Q: A single helical proline stands among the strands and loops of this site on the Mce-associated membrane protein from Actinocorallia. The design to start from is an 87-residue minibinder.

Target: MMKTRFLPSITLITLLAPSAVSCAATPPPDAGSFAPSGTTAPQAAPIPLPTTPTITKAEADKIVLDRYRLYQETYEKAYATGDPSPLADIAVDPLLTIITNDVNATYTKGHIWRFTNLLNPRIQKRSKDLSEIIVIDCVRTLAAYRYSKKTGKRTGGTEKSSTYSYAALFQYDGTTWSVAEARKGKPC

Starting binder: NALQREIASLRSIIFQLLWIQDNDDDDVDDETKKLLERLKRDLRIIASGKASSVSSSSPLKAPFLSLSSSEQSAVIEYLRELLALLD

In silico complex, binder last:
Amino acid sequence: MMKTRFLPSITLITLLAPSAVSCAATPPPDAGSFAPSGTTAPQAAPIPLPTTPTITKAEADKIVLDRYRLYQETYEKAYATGDPSPLADIAVDPLLTIITNDVNATYTKGHIWRFTNLLNPRIQKRSKDLSEIIVIDCVRTLAAYRYSKKTGKRTGGTEKSSTYSYAALFQYDGTTWSVAEARKGKPC
Amino acid sequence: NALQREIASLRSIIFQLLWIQDNDDDDVDDETKKLLERLKRDLRIIASGKASSVSSSSPLKAPFLSLSSSEQSAVIEYLRELLALLD
Repeated sequence: MMKTRFLPSITLITLLAPSAVSCAATPPPDAGSFAPSGTTAPQAAPIPLPTTPTITKAEADKIVLDRYRLYQETYEKAYATGDPSPLADIAVDPLLTIITNDVNATYTKGHIWRFTNLLNPRIQKRSKDLSEIIVIDCVRTLAAYRYSKKTGKRTGGTEKSSTYSYAALFQYDGTTWSVAEARKGKPC
Repeated sequence: NALQREIASLRSIIFQLLWIQDNDDDDVDDETKKLLERLKRDLRIIASGKASSVSSSSPLKAPFLSLSSSEQSAVIEYLRELLALLD
């Protein structure tokens, strides 16, 4: 984990190539169905008459900070288990794909990582409609241990703690906020 | 769909601008910073409803203009919320 800085490098390069629209070609004939087998997603059903109260900034902040902690825990567990699938409950693209691919690649190389992050997050900025909220943090990784997937034995890592600045952009989907972008920075 | 990709692209550009503005990240090279500042200028023109005035060389123009009129209006409202984060 600390010897590899996956998030910052991938995010920057991908976002500066806006001409990569080839994935926008006419979708395949199955583009009309997004509810794959075994997955239940609510359809756009009529919403009953709304019940107040309206969510305040303070309520949104609390939800987002709780979701940030859940994200970081889910992120840690994904590397510890080699299973990124729970990330879909807390993150959306492009971040979801970036982390999912990295967890899968790590697991394919035969690696399991176990690390603990200490968090001290705060809300940095909010859009006026609260649809976009940015969390900043100074994340401290206490230790990071690498294990062989095959043998379960420790194969590397570091016992020295380190810090990095972290920013996460949360996007509202009509029900809750999920992480859509994130970036690691300098030691803090 | 094209609308969702446009929204995600705009969000990503704004997040990078916020990062550079707040962190002075030495890992971002000068060419990337210059591109992001040009994109910010073009986004402000689009948000003002004057997308036709954006340079044809801008990578933002054609994807925006390919949206329907109602989708363009929705993107402009969303973009104004995003741009306010830079202030």

How are its mutants judged?

A: Every structure and outcome here is computed, and none is measured in an experiment. Each mutant is compared with the parent sequence, meaning the best design up to that point.

Q: In the binder's first helix, Trp19 lies against target Ala167, Arg183, Lys184 and Gly185. What does glutamine in place of Trp19 do?

A: The mutant is predicted to bind more weakly. Glutamine keeps only the Arg183 contact, the binder shifts, and its Leu85 leaves target Ser127. A slim polar side chain probably cannot cover the strand surface as the broad ring does.

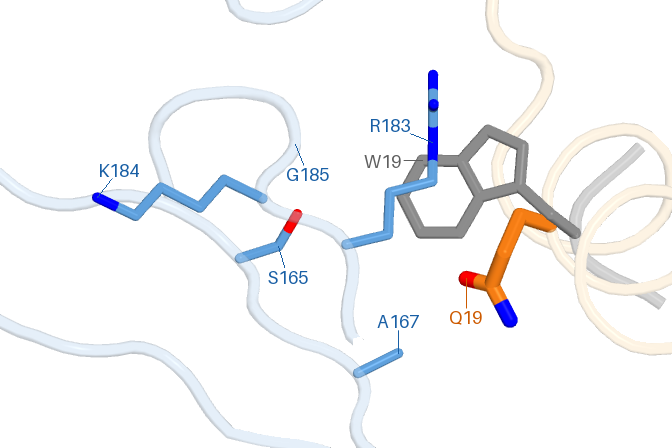
Glutamine (orange) in place of Trp19 (gray), with target residues including Ala167, Arg183 and Gly185 in blue. The close-ups each come from a single predicted structure, whose polar contacts are dashed; some don't hold up in repeat predictions, and the text doesn't count them.

Q: And leucine in place of Trp19, which keeps the position hydrophobic?

A: It also scores below the parent sequence. The pose moves and leucine reaches only target Arg183, suggesting that size and shape matter as well as hydrophobicity.

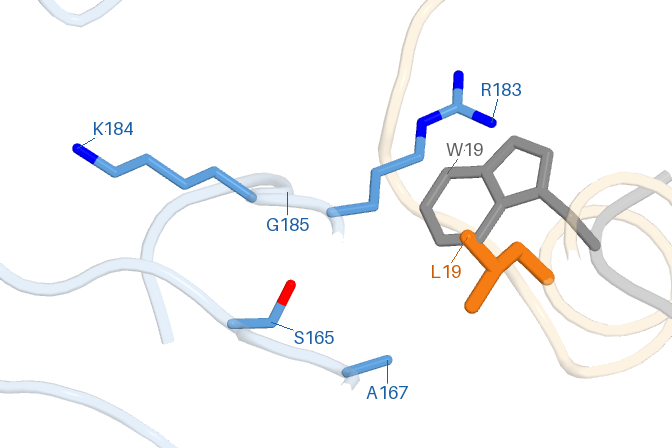
Leucine in place of Trp19, with target Ala167, Arg183 and Lys184.

Q: Binder Ser12 hydrogen-bonds to target Glu181. What about isoleucine in place of Ser12?

A: That is a far poorer predicted binder, with no reliable placement on the target. Isoleucine cannot supply the hydrogen bond, and its branched bulk may crowd the glutamate.

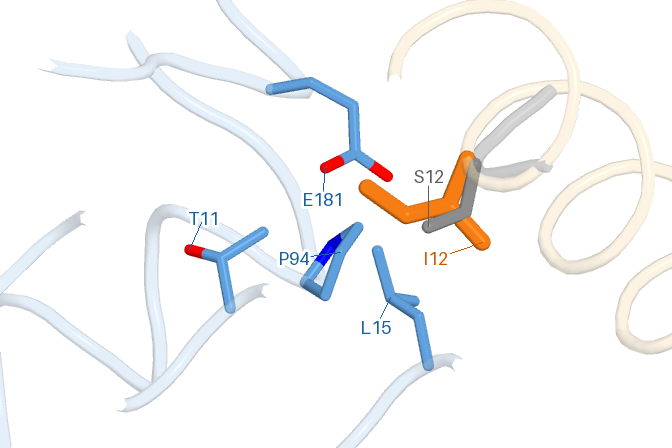
Isoleucine in place of Ser12, overlaid on the parent's pose, with target Pro94 and Glu181.

Q: Binder Phe15 rests on target Ala167, Leu169, Glu181, Ala182 and Arg183. How does valine in place of Phe15 fare?

A: It scores far below the parent sequence, and its binding position is uncertain. Valine is probably too short to span this patch.

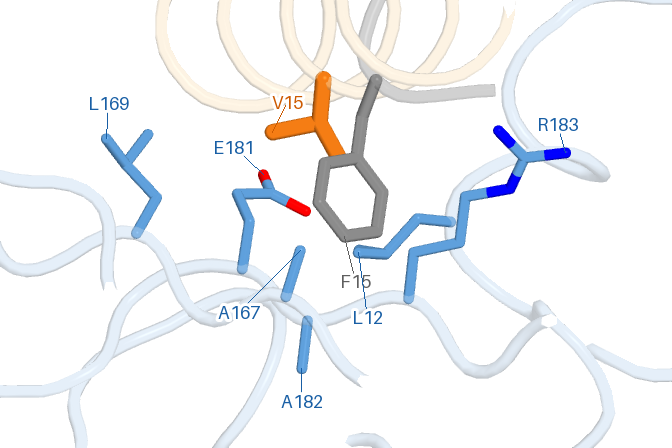
Valine in place of Phe15, with target Ala167, Leu169 and Arg183.

Q: In the binder's fourth helix, Leu82 touches target Glu132. What happens with aspartate in place of Leu82?

A: Predicted binding is much weaker, and no dependable pose emerges. Repulsion between the two carboxylates is a likely cause.

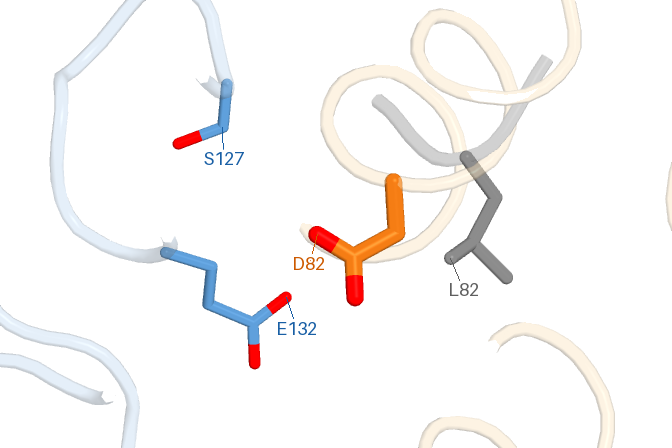
Aspartate in place of Leu82, with target Ser127 and Glu132.

Q: What about asparagine in place of Ser12, the partner of target Glu181?

A: It scores about level, so serine stays. Asparagine touches Glu181 and keeps the hydrogen bond, which may be why it is tolerated. Elsewhere, binder Glu81 loses its bond to the backbone of target Asp129.

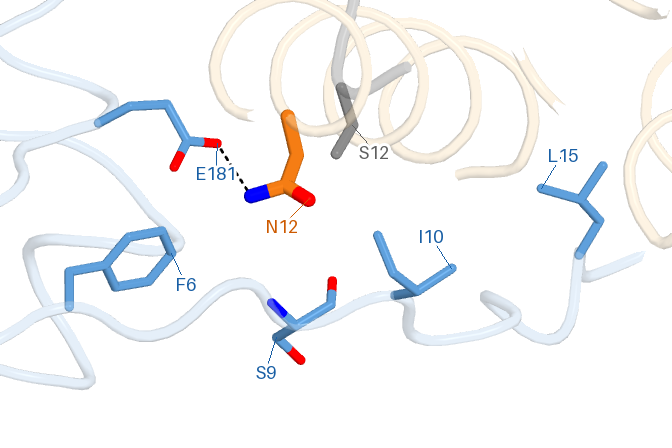
Asparagine in place of Ser12, with target Leu15 and Glu181.

Q: The tryptophan's contacts include the basic target residues Arg183 and Lys184. How does aspartate in place of Trp19 do?

A: It is predicted to bind much more weakly and cannot be placed with confidence. Opposite charge apparently does not make up for the missing ring.

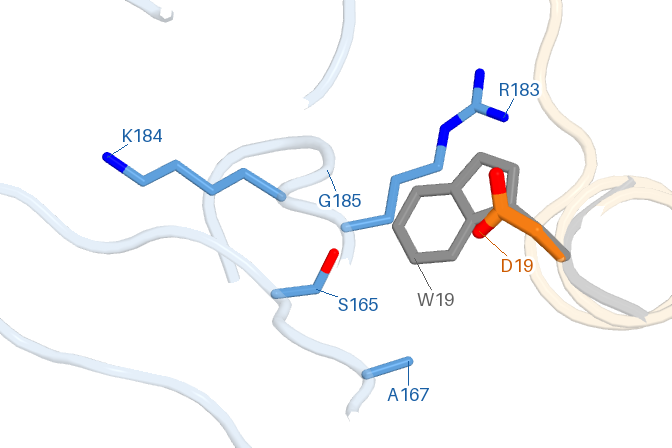
Aspartate in place of Trp19, overlaid on the parent's pose, with target Arg183 and Lys184.

Q: And the longer glutamate in place of Trp19, facing the same residues?

A: This too falls far below the parent sequence, with its pose unresolved. The surface seems to favor broad contact over an acid of either length.

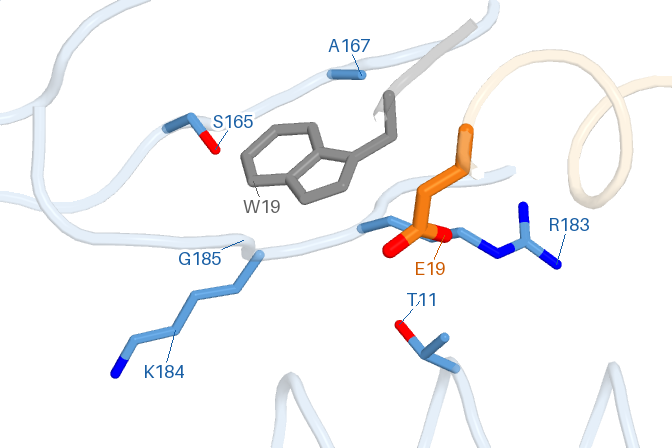
Glutamate in place of Trp19, with target Ala167, Arg183 and Lys184.

Q: What does aspartate in place of Phe15 do, where the ring meets target Leu169 and Glu181?

A: It makes a much poorer predicted binder with no trustworthy pose. It removes nonpolar surface and probably brings a like charge near Glu181.

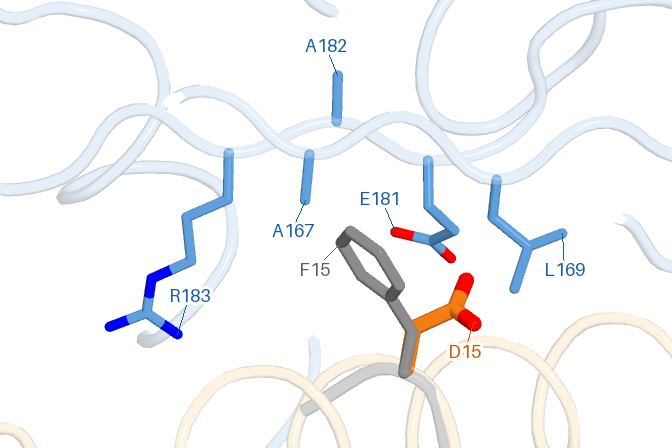
Aspartate in place of Phe15, overlaid on the parent's pose, with target Leu169 and Glu181.

Q: Binder Arg11 hydrogen-bonds to the target's Gln171 and Asp93 backbone while lying along its Leu169 and Ala180. What about tyrosine in place of Arg11?

A: The mutant scores far below the parent sequence, and its placement is unclear. A rigid ring may struggle to reproduce arginine's spread of hydrogen bonds.

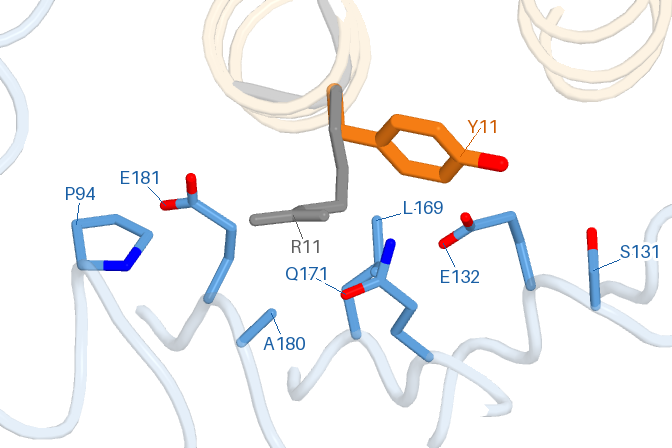
Tyrosine in place of Arg11, overlaid on the parent's pose, with target Leu169, Gln171 and Ala180.

Q: Histidine in place of Phe15 offers another ring to the patch around target Ala167 and Leu169. What is the result?

A: Much weaker binding is predicted, without a settled pose. Histidine is perhaps too small and polar for that patch.

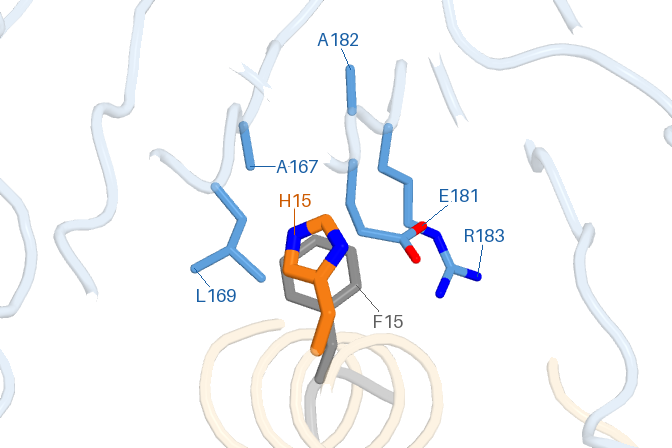
Histidine in place of Phe15, with target Ala167, Leu169 and Ala182.

Q: Binder Glu81 touches target Lys128 and Asp129 and bonds to their backbone, with its charge close to that of Asp129. What does asparagine in place of Glu81 do?

A: It is predicted to bind more tightly and becomes the parent sequence. In a shifted pose, Asn81 hydrogen-bonds to target Ser127, Asp129 and the Lys128 backbone. The neutral amide plausibly relieves repulsion while still holding the loop.

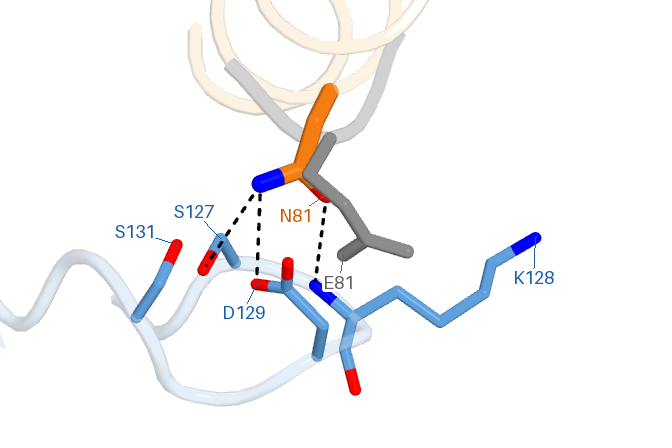
Asparagine in place of Glu81, with target Ser127, Lys128 and Asp129.

Q: How about methionine in place of Phe15, whose ring covers the area around target Leu169?

A: It scores far below the new parent sequence and yields no convincing pose. A flexible hydrophobic chain seems a poor substitute for the flat ring.

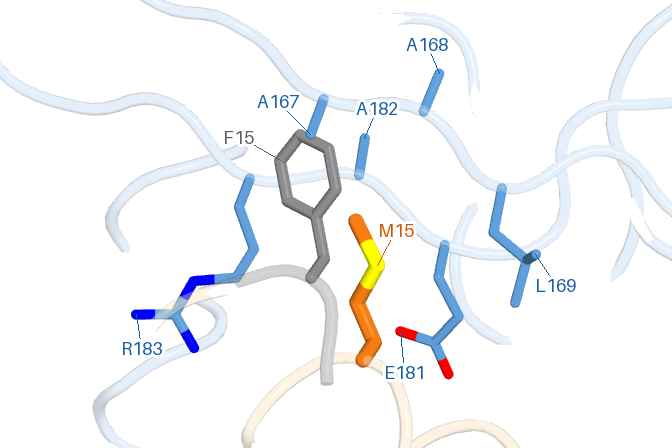
Methionine in place of Phe15, with target Ala167, Leu169 and Arg183.

Q: Binder Gln4 leans on Leu49 in a target loop. What comes of arginine in place of Gln4?

A: Predicted binding is essentially unchanged, and glutamine is kept. Arginine only grazes target Pro48. As the binder moves, its Leu3 meets target Ile47 and its Asp24 backbone bonds to target Lys186, but its Leu18 leaves target Ile134. These changes may cancel out.

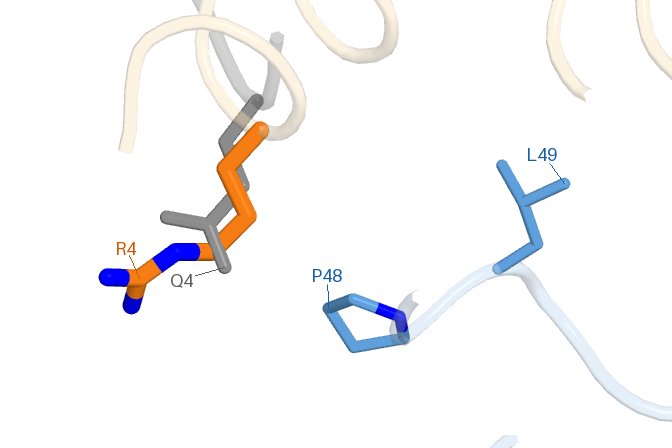
Arginine in place of Gln4, with target Pro48 and Leu49.

Q: And serine in place of Leu82, which sits against target Glu132?

A: This is a far better predicted binder, and the mutation is carried forward. Ser82 hydrogen-bonds to Glu132 and the pose adjusts. Binder Arg11 gains a salt bridge to target Glu181, while binder Asn81 settles against target Lys128 with a bond between their backbones. A small neutral hydroxyl probably suits Glu132 better than either a hydrocarbon or another acid.

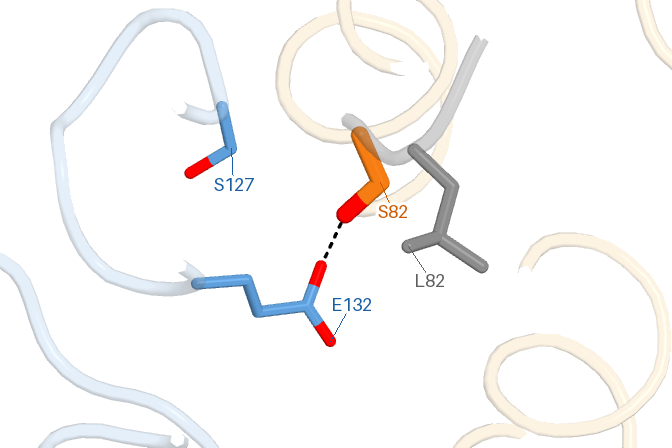
Serine in place of Leu82, with target Ser127 and Glu132.

Q: Binder Leu18 contacts target Ile134. What does tryptophan in place of Leu18 do?

A: It scores above the parent sequence and replaces it. The ring reaches target Gln124, Ile134, Ile136 and Ala167, likely covering this largely nonpolar surface more fully. The pose shifts, and binder Asn81 adds a bond to the backbone of target Asp129.

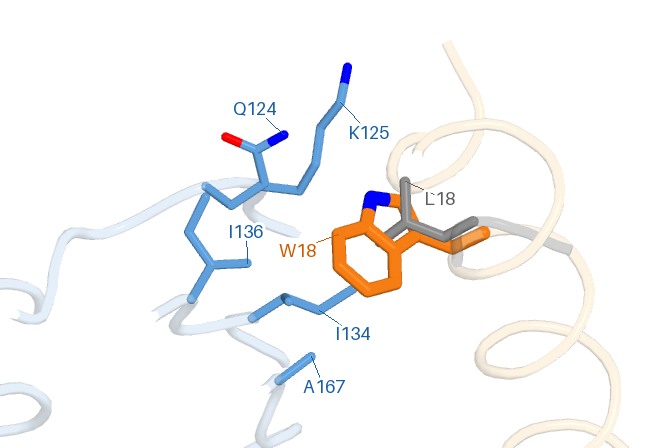
Tryptophan in place of Leu18, with target Gln124, Ile134, Ile136 and Ala167.

Q: Binder Phe15 now touches target Ile134 as well as its original partners. How does valine in place of Phe15 fare here?

A: It is predicted to bind more weakly and is not kept. Valine retains target Leu169, Glu181 and Arg183 but loses Ile134, Ala167 and Ala182, consistent with its shorter reach. Binder Asn81 also loses its bond to the target's Asp129 backbone. The penalty is milder than before, perhaps because the retained mutations together steady the interface.

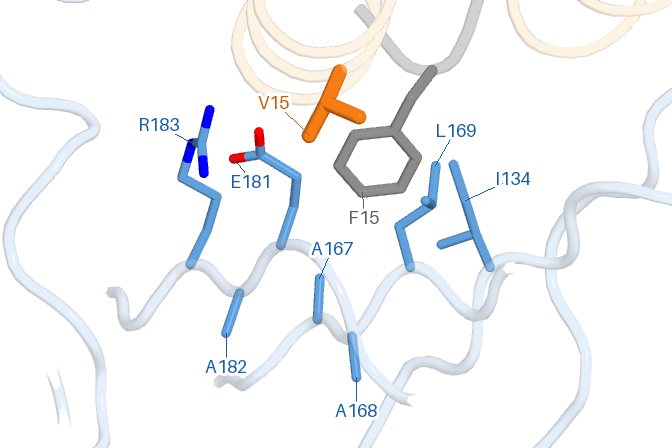
Valine in place of Phe15, with target Ile134, Ala167 and Leu169.

Q: And tyrosine in place of Arg11, now that the arginine also pairs with target Glu181?

A: It scores below the parent sequence, so arginine remains. Tyrosine keeps the bond to the target's Asp93 backbone and touches its Ile47, Leu169, Gln171, Ala180 and Glu181. The salt bridge and the Gln171 hydrogen bond are gone, which probably explains the drop. In the altered pose, binder Phe15 gains target Ala168, binder Ala84 leaves target Ser127, and binder Asn81 loses its bond to the target's Asp129 backbone.

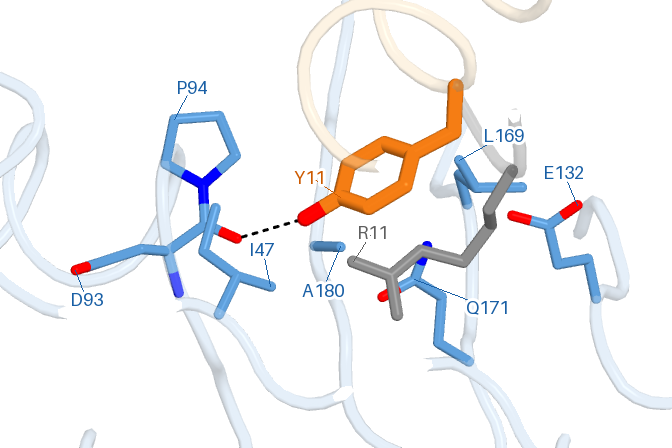
Tyrosine in place of Arg11, with target Ile47, Asp93, Leu169 and Gln171.

Q: Which design ranks highest overall?

A: The one combining Trp18, Asn81 and Ser82. It is a far better predicted binder than the start, and its interface is modelled with confidence.

Its sequence: NALQREIASLRSIIFQLWWIQDNDDDDVDDETKKLLERLKRDLRIIASGKASSVSSSSPLKAPFLSLSSSEQSAVIEYLRNSLALLD

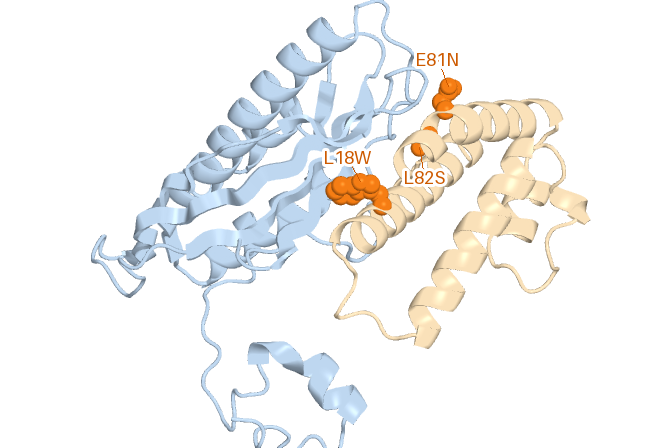
The whole final complex, with the target pale blue, the binder pale orange and the side chains that differ from the start as orange spheres.

Q: What does this target want from a binder?

A: On the binder's first helix, the predictions favor large aromatic side chains against the target's strands: Phe15 over target Ala167 and Leu169, Trp18 over target Ile134 and Ile136, and Trp19 along target Arg183 to Gly185. They also favor arginine at binder position 11, for its hydrogen bonds and salt bridge, and a small polar residue at 12.

On the fourth helix, they favor neutral hydrogen-bonding groups, with Asn81 at the target's Lys128 and Asp129 loop and Ser82 facing target Glu132. They argue against acids at binder positions 15, 19, 81 and 82, smaller side chains in place of the aromatics, tyrosine at 11 and isoleucine at 12.